# Fitting a minibinder to a strand-and-loop site on a PaaI family thioesterase

This site on a PaaI family thioesterase poses a mixed chemical problem. Its strands expose hydrophobic side chains beside a lysine, while an adjoining loop offers polar backbone groups and a threonine hydroxyl. A binder has to cover the greasy surface without leaving those polar neighbours short of partners.

The structures here are predictions, and every effect on binding is computed from them rather than measured.

Target sequence: MTPEEGDAILRDYFAPWIQDLGLRVEEVGERHAVVRLPWSEALARAGGGLCGQAMMAAADTATVVAISSARGGFVPMTTVQQSTAFQRPVAGEDVLIHVRITKLGKTLAFSEITLTPDGATDPAAQASTVYAILG

Starting minibinder, 89 residues: SVHETIDLPANQLLTYEYDDPDNGYTVEVDFAYLKALDRLLVDAEPFSDYGEDVDADVEIDEEEAEVTVTVTYPGGTEDIIFTINYLNN

Structure prediction before any mutation:
Amino acid sequence: MTPEEGDAILRDYFAPWIQDLGLRVEEVGERHAVVRLPWSEALARAGGGLCGQAMMAAADTATVVAISSARGGFVPMTTVQQSTAFQRPVAGEDVLIHVRITKLGKTLAFSEITLTPDGATDPAAQASTVYAILG
Amino acid sequence: SVHETIDLPANQLLTYEYDDPDNGYTVEVDFAYLKALDRLLVDAEPFSDYGEDVDADVEIDEEEAEVTVTVTYPGGTEDIIFTINYLNN
């Protein structure tokens, strides 16, 4: 799967407000994806930092790209669990979302996600997901 | 055959590890019950202690709340039978 095919998935299979995040796929592989969340003032919470809801939604959405790449294309799936730890504020910076699939079964996929401001070495947030693969 | 009972809360992941050192394999079994879909998901992943071919097959009997994992290893097969106790949550 290519980043362009990943961008098509983001365009075709998500609610309009998720599409409004402006996520772009930068890398995809058999067990990983890198997705960019562009900075937007519309995503700033009081105090100017990137809101946690945008980070949670972006991590969840990026996981779908990684699992779709592992399966050779989009398949029906749904989130079973997400846990997100917010560690540092983000302001005025794009965020790179690194998804790594840690376990891929027939019906359950497990992933670890870091959300790192562009150019930073330390994540601003870390997440884990469990997905049900329905198709 | 081996018989186990699994206490499974809705919308949670439960991982059970079965180790058979005499036959040289381990099986990880992941369970998730998706309450909104009324659907039990079960994946089994076998590991050989010695790099041999080991396979696991899953059969779900939803009416009896029973899951059979059949492990195939060089010496034969083994059935691991899980009775699912769905927790009210």
């Amino acid at each position: 799967m290519t980043p362009e095919e990943g961008d098509a998935i983001l365009r075709d299979y998500f609610a309009p407000w998720i599409q409004d995040l402006g996520l772009r796929v930068e890398e995809v592989g058999e067990r990983h994806a890198v997705v960019r969340l562009p900075w937007s003032e519309a995503l700033a919470r009081a105090g100017g930092g990137l809101c946690g809801q945008a980070m949670m939604a972006a991590a969840d959405t990026a996981t779908v790209v990684a699992i779709s790449s592992a399966r050779g294309g989009f398949v029906p799936m749904t989130t079973v669990q997400q846990s997100t730890a917010f560690q540092r504020p983000v302001a005025g910076e794009d965020v790179l979302i690194h998804v790594r699939i840690t376990k891929l079964g027939k019906t359950l996929a497990f992933s670890e996600i870091t959300l790192t401001p562009d150019g930073a070495t330390d994540p601003a947030a870390q997440a884990s997901t469990v997905y049900a693969i329905l198709g | 055959s081996v018989h186990e009972t699994i206490d499974l809360p809705a919308n949670q992941l439960l991982t059970y590890e079965y180790d058979d050192p005499d036959n040289g394999y381990t099986v990880e079994v992941d369970f998730a019950y998706l309450k909104a879909l009324d659907r039990l998901l079960v994946d089994a992943e076998p590991f050989s202690d010695y790099g041999e071919d080991v396979d696991a097959d899953v059969e779900i009997d939803e009416e009896e709340a029973e899951v059979t994992v059949t492990v195939t290893y060089p010496g034969g097969t083994e059935d691991i039978i899980f009775t699912i106790n769905y927790l009210n949550n």

In the starting model, the binder's third strand places Glu28 and Asp30 in salt bridges with target Lys103, while Ala32 and Leu34 meet target Leu108 and Val80, respectively. On its fourth strand, Leu41 lies against target Thr107, Leu108 and Ala132, and Asp43 hydrogen-bonds to the target loop around Thr107. Two binder loop residues, Leu13 and Leu37, reach target Phe110 and Leu134. Each variant is made from, and compared with, the working design, meaning the best so far.

## Variant 1: p.Leu34Ala

The substitution p.Leu34Ala is predicted to be tolerated, with essentially no change in rank. Shortening this third-strand side chain removes its contact with target Val80, which suggests that the contact contributes little. The working design keeps Leu34.

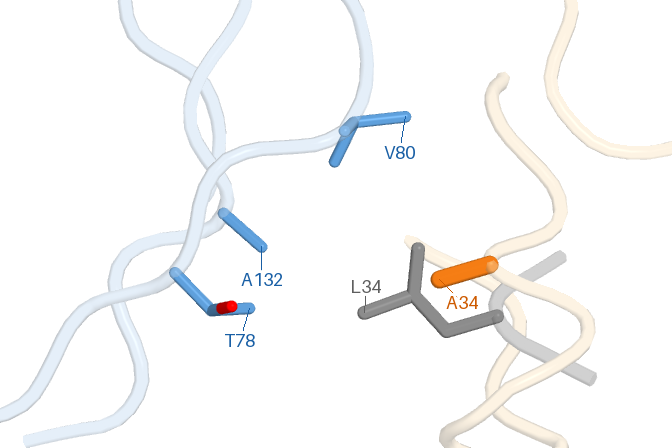
Binder p.Leu34Ala, with the old side chain in gray, the new one in orange, and target Thr78, Val80 and Ala132 in blue. The close-ups each come from a single predicted structure, whose polar contacts are dashed; the discussion ignores those that don't recur across predictions.

## Variant 2: p.Asn11Asp

With p.Asn11Asp, in a binder loop, the design ranks lower. Asn11 has no consistent target partner, and the aspartate variant cannot be placed reliably on the target, so the contacts do not explain the loss. Asn11 stays.

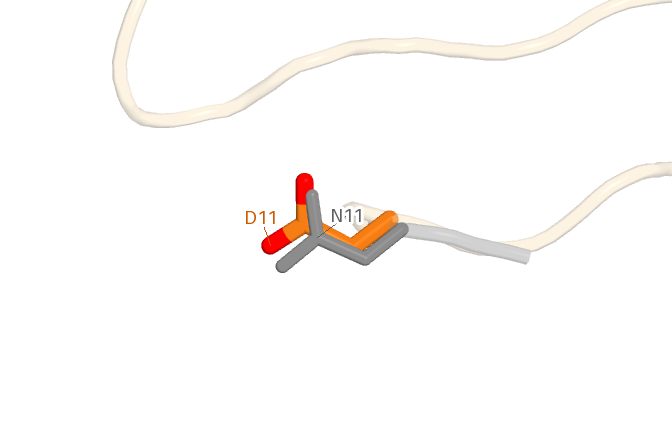
Binder p.Asn11Asp, with no target residue near enough to be drawn.

## Variant 3: p.Asp30Pro

Introducing p.Asp30Pro is predicted to be severely damaging. Asp30 pairs with target Lys103 and rests against target Phe110, whereas the proline variant has no dependable binding arrangement. Proline removes both the charge and a backbone hydrogen-bond donor, so the lost salt bridge, a distorted third strand or both could be responsible. Asp30 is retained.

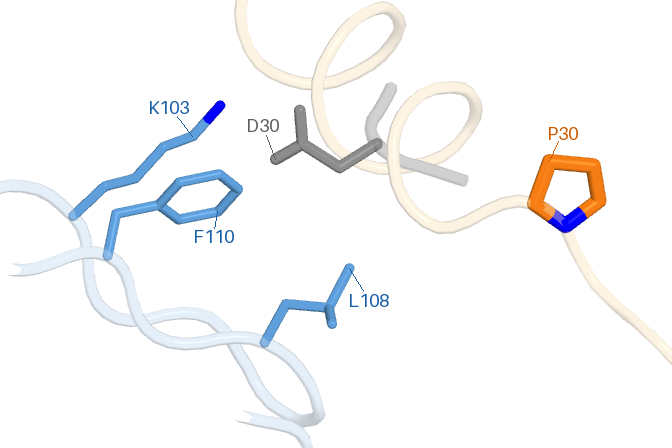
Binder p.Asp30Pro, overlaid on the earlier design's pose, beside target Lys103, Leu108 and Phe110.

## Variant 4: p.Leu37Tyr

The loop substitution p.Leu37Tyr is expected to enhance affinity. Both side chains lie against target Leu134, so the partner is unchanged. The aromatic ring may simply offer that leucine a broader surface, with a hydroxyl that tolerates solvent. Tyr37 enters the working design.

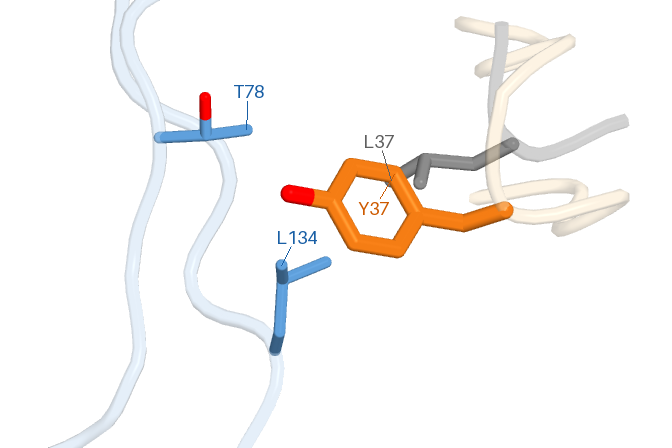
Binder p.Leu37Tyr with target Thr78 and Leu134.

## Variant 5: p.Ala10Ile

A design carrying p.Ala10Ile ranks about the same. Neither residue at this binder loop position makes a lasting target contact, so the added hydrophobic bulk apparently has nothing to cover. It is not carried forward.

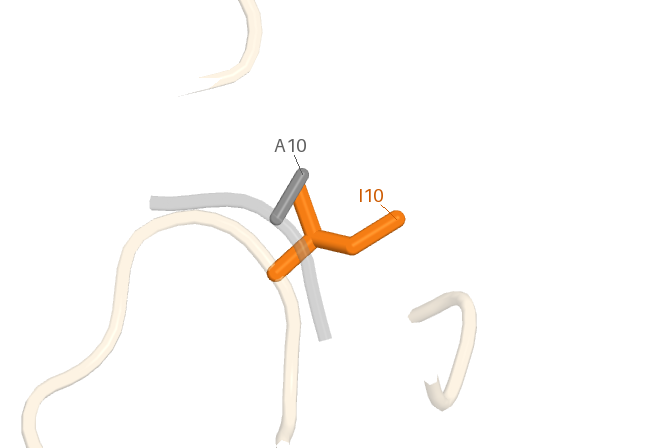
Binder p.Ala10Ile, with no target residue within drawing distance.

## Variant 6: p.Leu41Ile

After p.Leu41Ile, the binder is predicted to bind worse. In the working design's model, Leu41 touches target Thr107 and Ala132; isoleucine keeps the first but trades the second for target Leu108. New contacts from binder Asp30 to target Leu108 and from binder Arg39 to target Leu134 do not compensate. Branching next to the backbone may fit this fourth-strand position poorly. Leu41 remains.

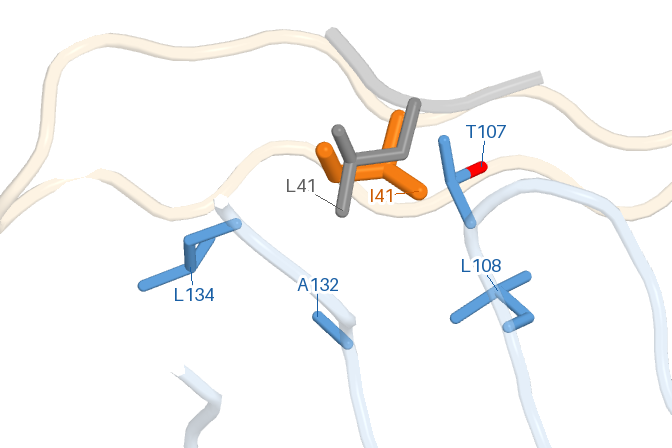
Binder p.Leu41Ile among target Thr107, Leu108, Ala132 and Leu134.

## Variant 7: p.Ala32Val

On the third strand, p.Ala32Val is predicted to be strongly advantageous. Alanine reaches only target Leu108, while valine spans target Leu108 and Val80. Its extra methyl groups plausibly fill a hydrophobic gap, and valine is well suited to a strand. Binder Arg39 also gains a hydrogen bond to the backbone of target Leu134. Val32 joins Tyr37 in the working design.

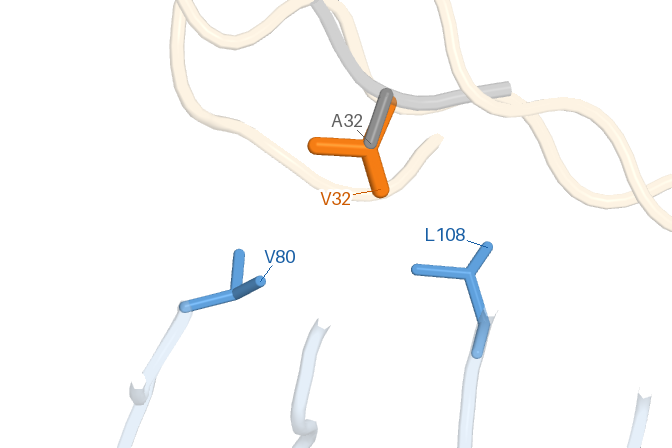
Binder p.Ala32Val with target Val80 and Leu108.

## Variant 8: p.Leu13Tyr

The loop substitution p.Leu13Tyr is expected to reduce affinity. Tyrosine keeps leucine's contact with target Phe110 and extends to target Gln81 and Val130. Elsewhere, binder Leu34 picks up target Ala132, but binder Glu45 loses touch with target Lys103. The larger ring may shift how the binder sits, so touching more residues need not mean fitting better. Leu13 is kept.

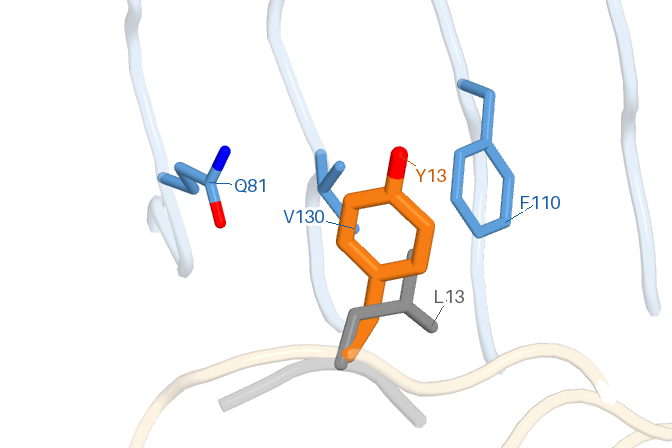
Binder p.Leu13Tyr beside target Gln81, Phe110 and Val130.

## Variant 9: p.Leu13Met, p.Glu28Tyr and p.Val32Tyr

Together, p.Leu13Met, p.Glu28Tyr and p.Val32Tyr rank far lower. Binder Met13 reaches target Leu108 as well as Phe110, but binder Tyr28 gives up the salt bridge to target Lys103, and binder Tyr32 retains target Val80 while losing Leu108. Binder Asp30 also comes away from target Phe110. Lost charge pairing and crowding at position 32 are both plausible causes, but cannot be separated. None of the three is adopted.

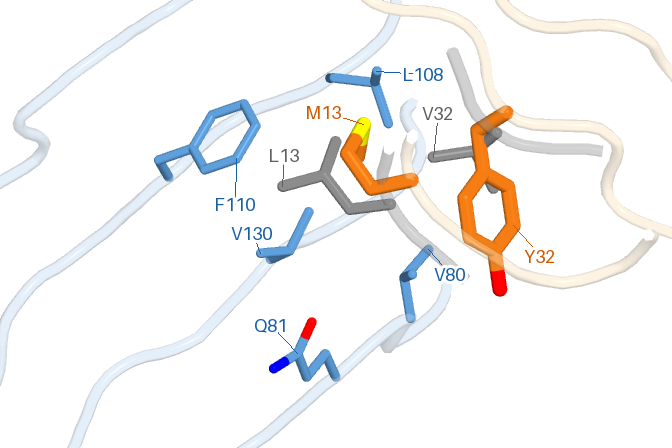
Binder p.Leu13Met and p.Val32Tyr with target Val80, Gln81, Leu108, Phe110 and Val130.

## Variant 10: p.Glu64Lys

Reversing a charge with p.Glu64Lys leaves predicted binding about the same. This binder loop position has no stable target contact with either side chain, which fits its indifference to charge. The working design is unchanged.

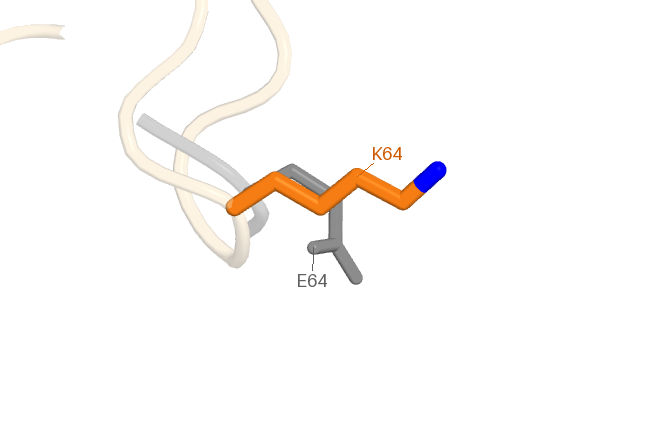
Binder p.Glu64Lys, with no target residue close enough to show.

## Variant 11: p.Glu45Asp

The fourth-strand substitution p.Glu45Asp is predicted to be neutral. The shorter acid still lies against target Lys103, so either length seems adequate here. Glu45 stays in place.

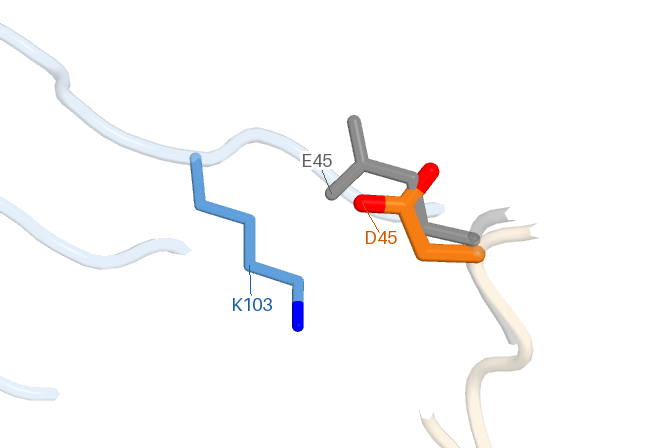
Binder p.Glu45Asp next to target Lys103.

## Variant 12: p.Leu41Gln

With p.Leu41Gln, the variant ranks roughly level with the working design. Glutamine stays against target Thr107 and loses leucine's packing with target Leu108 and Ala132, but its amide hydrogen-bonds to the backbone of target Thr107 and Ile133. Binder Leu34 and Asp43 meanwhile take up contacts with target Ala132 and Leu108, respectively. These gains appear to balance the losses, and Leu41 is retained.

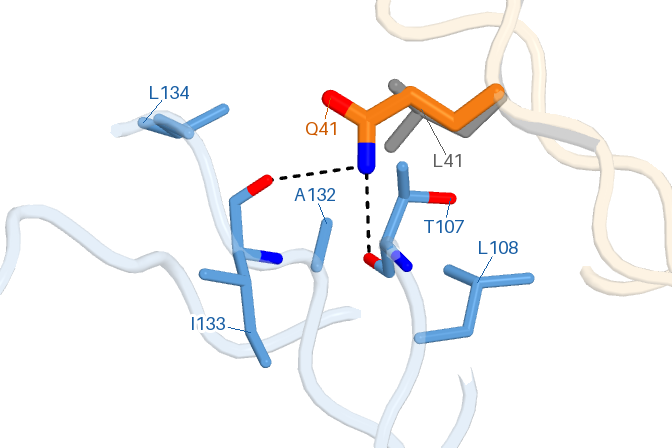
Binder p.Leu41Gln among target Thr107, Leu108, Ala132, Ile133 and Leu134.

## Variant 13: p.Asp43Glu

Lengthening a fourth-strand acid with p.Asp43Glu is predicted to be damaging. Asp43 hydrogen-bonds to the backbone of target Lys106, Thr107 and Leu108, and to the Thr107 side chain. Glutamate preserves most of this but loses the Leu108 backbone bond, while the backbone of binder Leu13 gains a bond to target Gln81. The extra methylene probably makes the carboxylate harder to seat in the target loop. Asp43 remains.

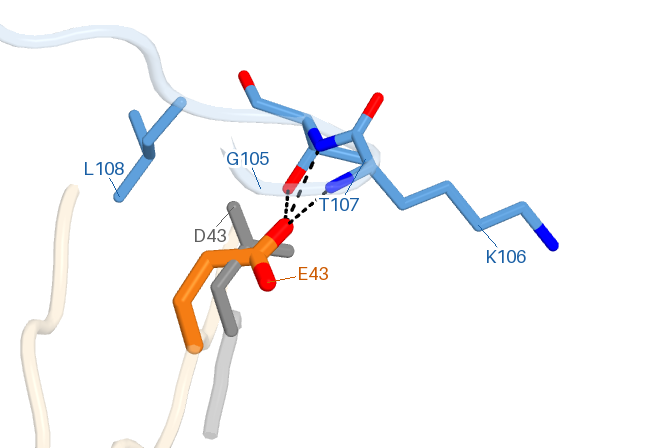
Binder p.Asp43Glu with target Gly105, Lys106, Thr107 and Leu108.

## Variant 14: p.Glu28Lys, p.Leu34Phe and p.Tyr37Leu

The combination of p.Glu28Lys, p.Leu34Phe and p.Tyr37Leu is predicted to bind much worse. The modelled complex is too uncertain for new contacts to be read. Binder Lys28 could repel target Lys103, which the glutamate had paired with. Binder Phe34 adds bulk where leucine only grazes target Thr78, Ala132 and Leu134, and binder Leu37 undoes an earlier gain. Their shares of the loss are unknown, and all are discarded.

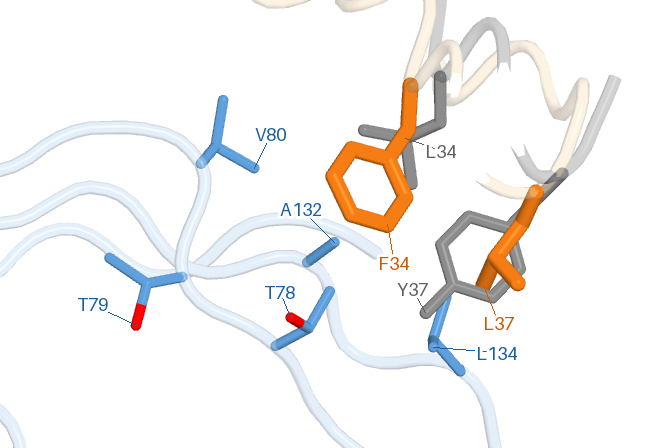
Binder p.Leu34Phe and p.Tyr37Leu with target Thr78, Thr79, Val80, Ala132 and Leu134.

## Variant 15: p.Asp30Glu, p.Leu41Glu and p.Asp43Glu

Combining p.Asp30Glu, p.Leu41Glu and p.Asp43Glu is expected to reduce affinity sharply. Binder Glu30 keeps its contacts with target Lys103 and Phe110. Binder Glu41 hydrogen-bonds to target Thr107 but no longer covers target Leu108 or Ala132. This time binder Glu43 preserves the aspartate's hydrogen bonds, so a missing bond there cannot be the explanation. A charge beside hydrophobic surface or strain in the longer acids might contribute. The working design takes none of them.

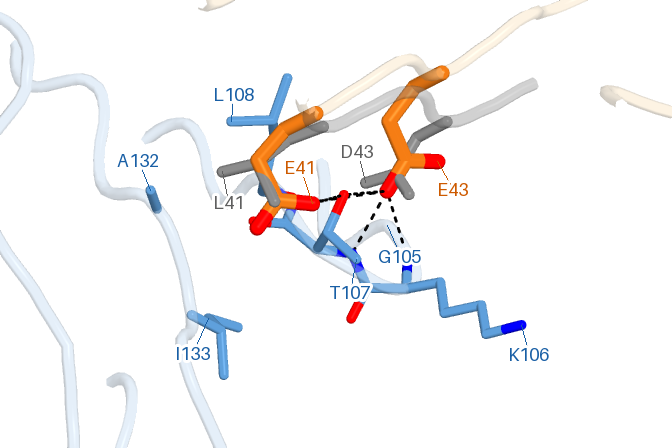
Binder p.Asp43Glu and p.Leu41Glu with target Gly105, Lys106, Thr107, Leu108, Ala132 and Ile133.

## Variant 16: p.Glu28Asp

The substitution p.Glu28Asp makes no appreciable difference to the rank. The salt bridge to target Lys103 dwindles to a glancing contact, suggesting that this particular pairing is dispensable, perhaps because binder Asp30 serves the same lysine. Glu28 is kept.

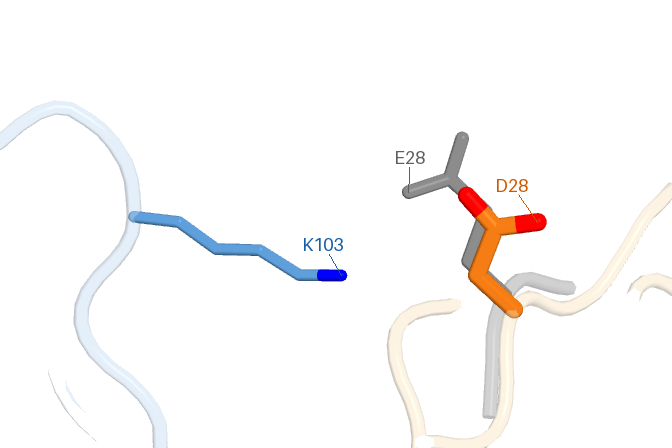
Binder p.Glu28Asp beside target Lys103.

## Variant 17: p.Leu13Pro, p.Glu28Ser and p.Leu41Asp

A variant with p.Leu13Pro, p.Glu28Ser and p.Leu41Asp ranks much lower. Binder Pro13 spreads from target Phe110 to Val80, Gln81 and Val130, binder Ser28 replaces the salt bridge to target Lys103 with a hydrogen bond, and binder Asp41 loses target Ala132. Among other shifts, binder Arg39 moves its hydrogen bond from the backbone of target Leu134 to Ile133, and binder Glu45 leaves target Lys103. A reshaped loop or a poorly solvated Asp41 could be costly, though neither is isolated. The set is dropped.

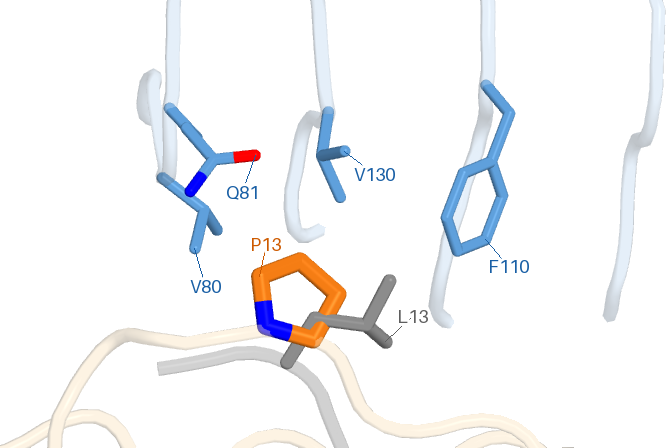
Binder p.Leu13Pro with target Val80, Gln81, Phe110 and Val130.

## Variant 18: p.Leu41Phe, p.Tyr50Asp and p.Asp53Pro

With p.Leu41Phe, p.Tyr50Asp and p.Asp53Pro, the design is predicted to bind better. Binder Phe41 keeps leucine's contacts with target Thr107, Leu108 and Ala132 and extends to target Leu134, while binder Asp43 gains packing against target Leu108. Binder loop positions 50 and 53 have no persistent target contact before or after. The ring's wider coverage is the most visible explanation, but the loop substitutions could act through the binder's fold. All three are carried forward.

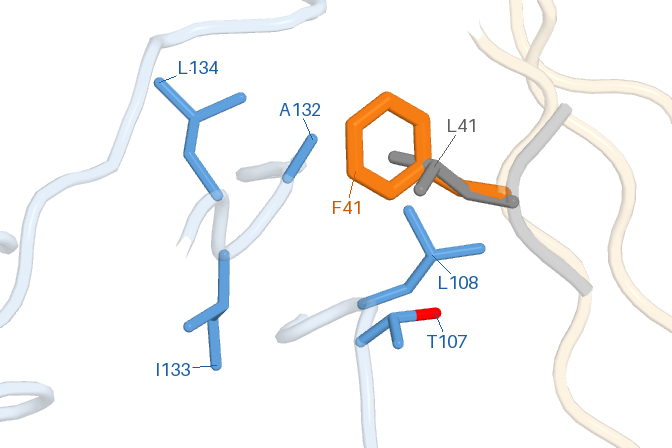
Binder p.Leu41Phe among target Thr107, Leu108, Ala132, Ile133 and Leu134.

## The final design

Variant 18 is the best design overall, carrying p.Ala32Val, p.Leu37Tyr, p.Leu41Phe, p.Tyr50Asp and p.Asp53Pro. It ranks far higher than the start, and its interface is predicted with confidence.

Final sequence: SVHETIDLPANQLLTYEYDDPDNGYTVEVDFVYLKAYDRLFVDAEPFSDDGEPVDADVEIDEEEAEVTVTVTYPGGTEDIIFTINYLNN

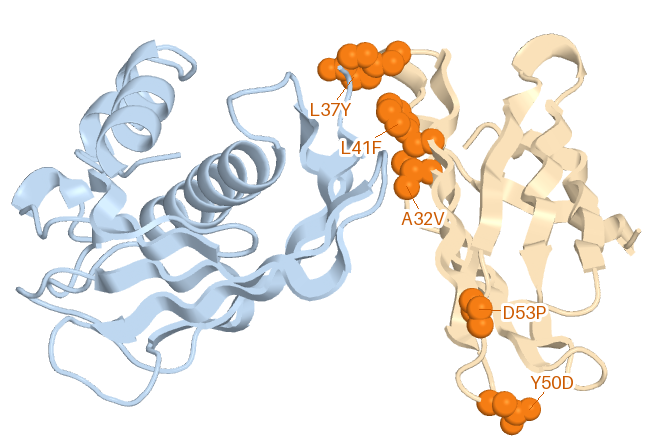
The final complex, with the target in pale blue, the binder in pale orange, and side chains that differ from the start as orange spheres.

## What this target wants from a binder

The predictions favor well-fitted hydrophobic side chains over target Val80, Leu108, Ala132 and Leu134. The clearest cases are valine at binder position 32 and tyrosine at 37, each advantageous as a single substitution. Binder position 41 accepts leucine or a hydrogen-bonding glutamine, and phenylalanine looks promising, though it appears only in combination. At binder position 13, leucine is preferred to tyrosine against target Phe110.

For the polar part of the site, the models favor aspartate at binder position 43, bonded to the backbone of target Lys106 through Leu108, and acids around target Lys103. In the final model, binder Glu28, Asp30 and Glu45 all pair with that lysine, although 28 and 45 each tolerate shortening. Binder Arg39 adds a bond to the backbone of target Leu134.

The predictions argue against proline at binder position 30, isoleucine at 41, glutamate at 43 and, for unclear reasons, aspartate at 11. An acid at 41, tyrosine at 32 and loss of the acid at 28 are also suspect, but that evidence comes only from combined substitutions.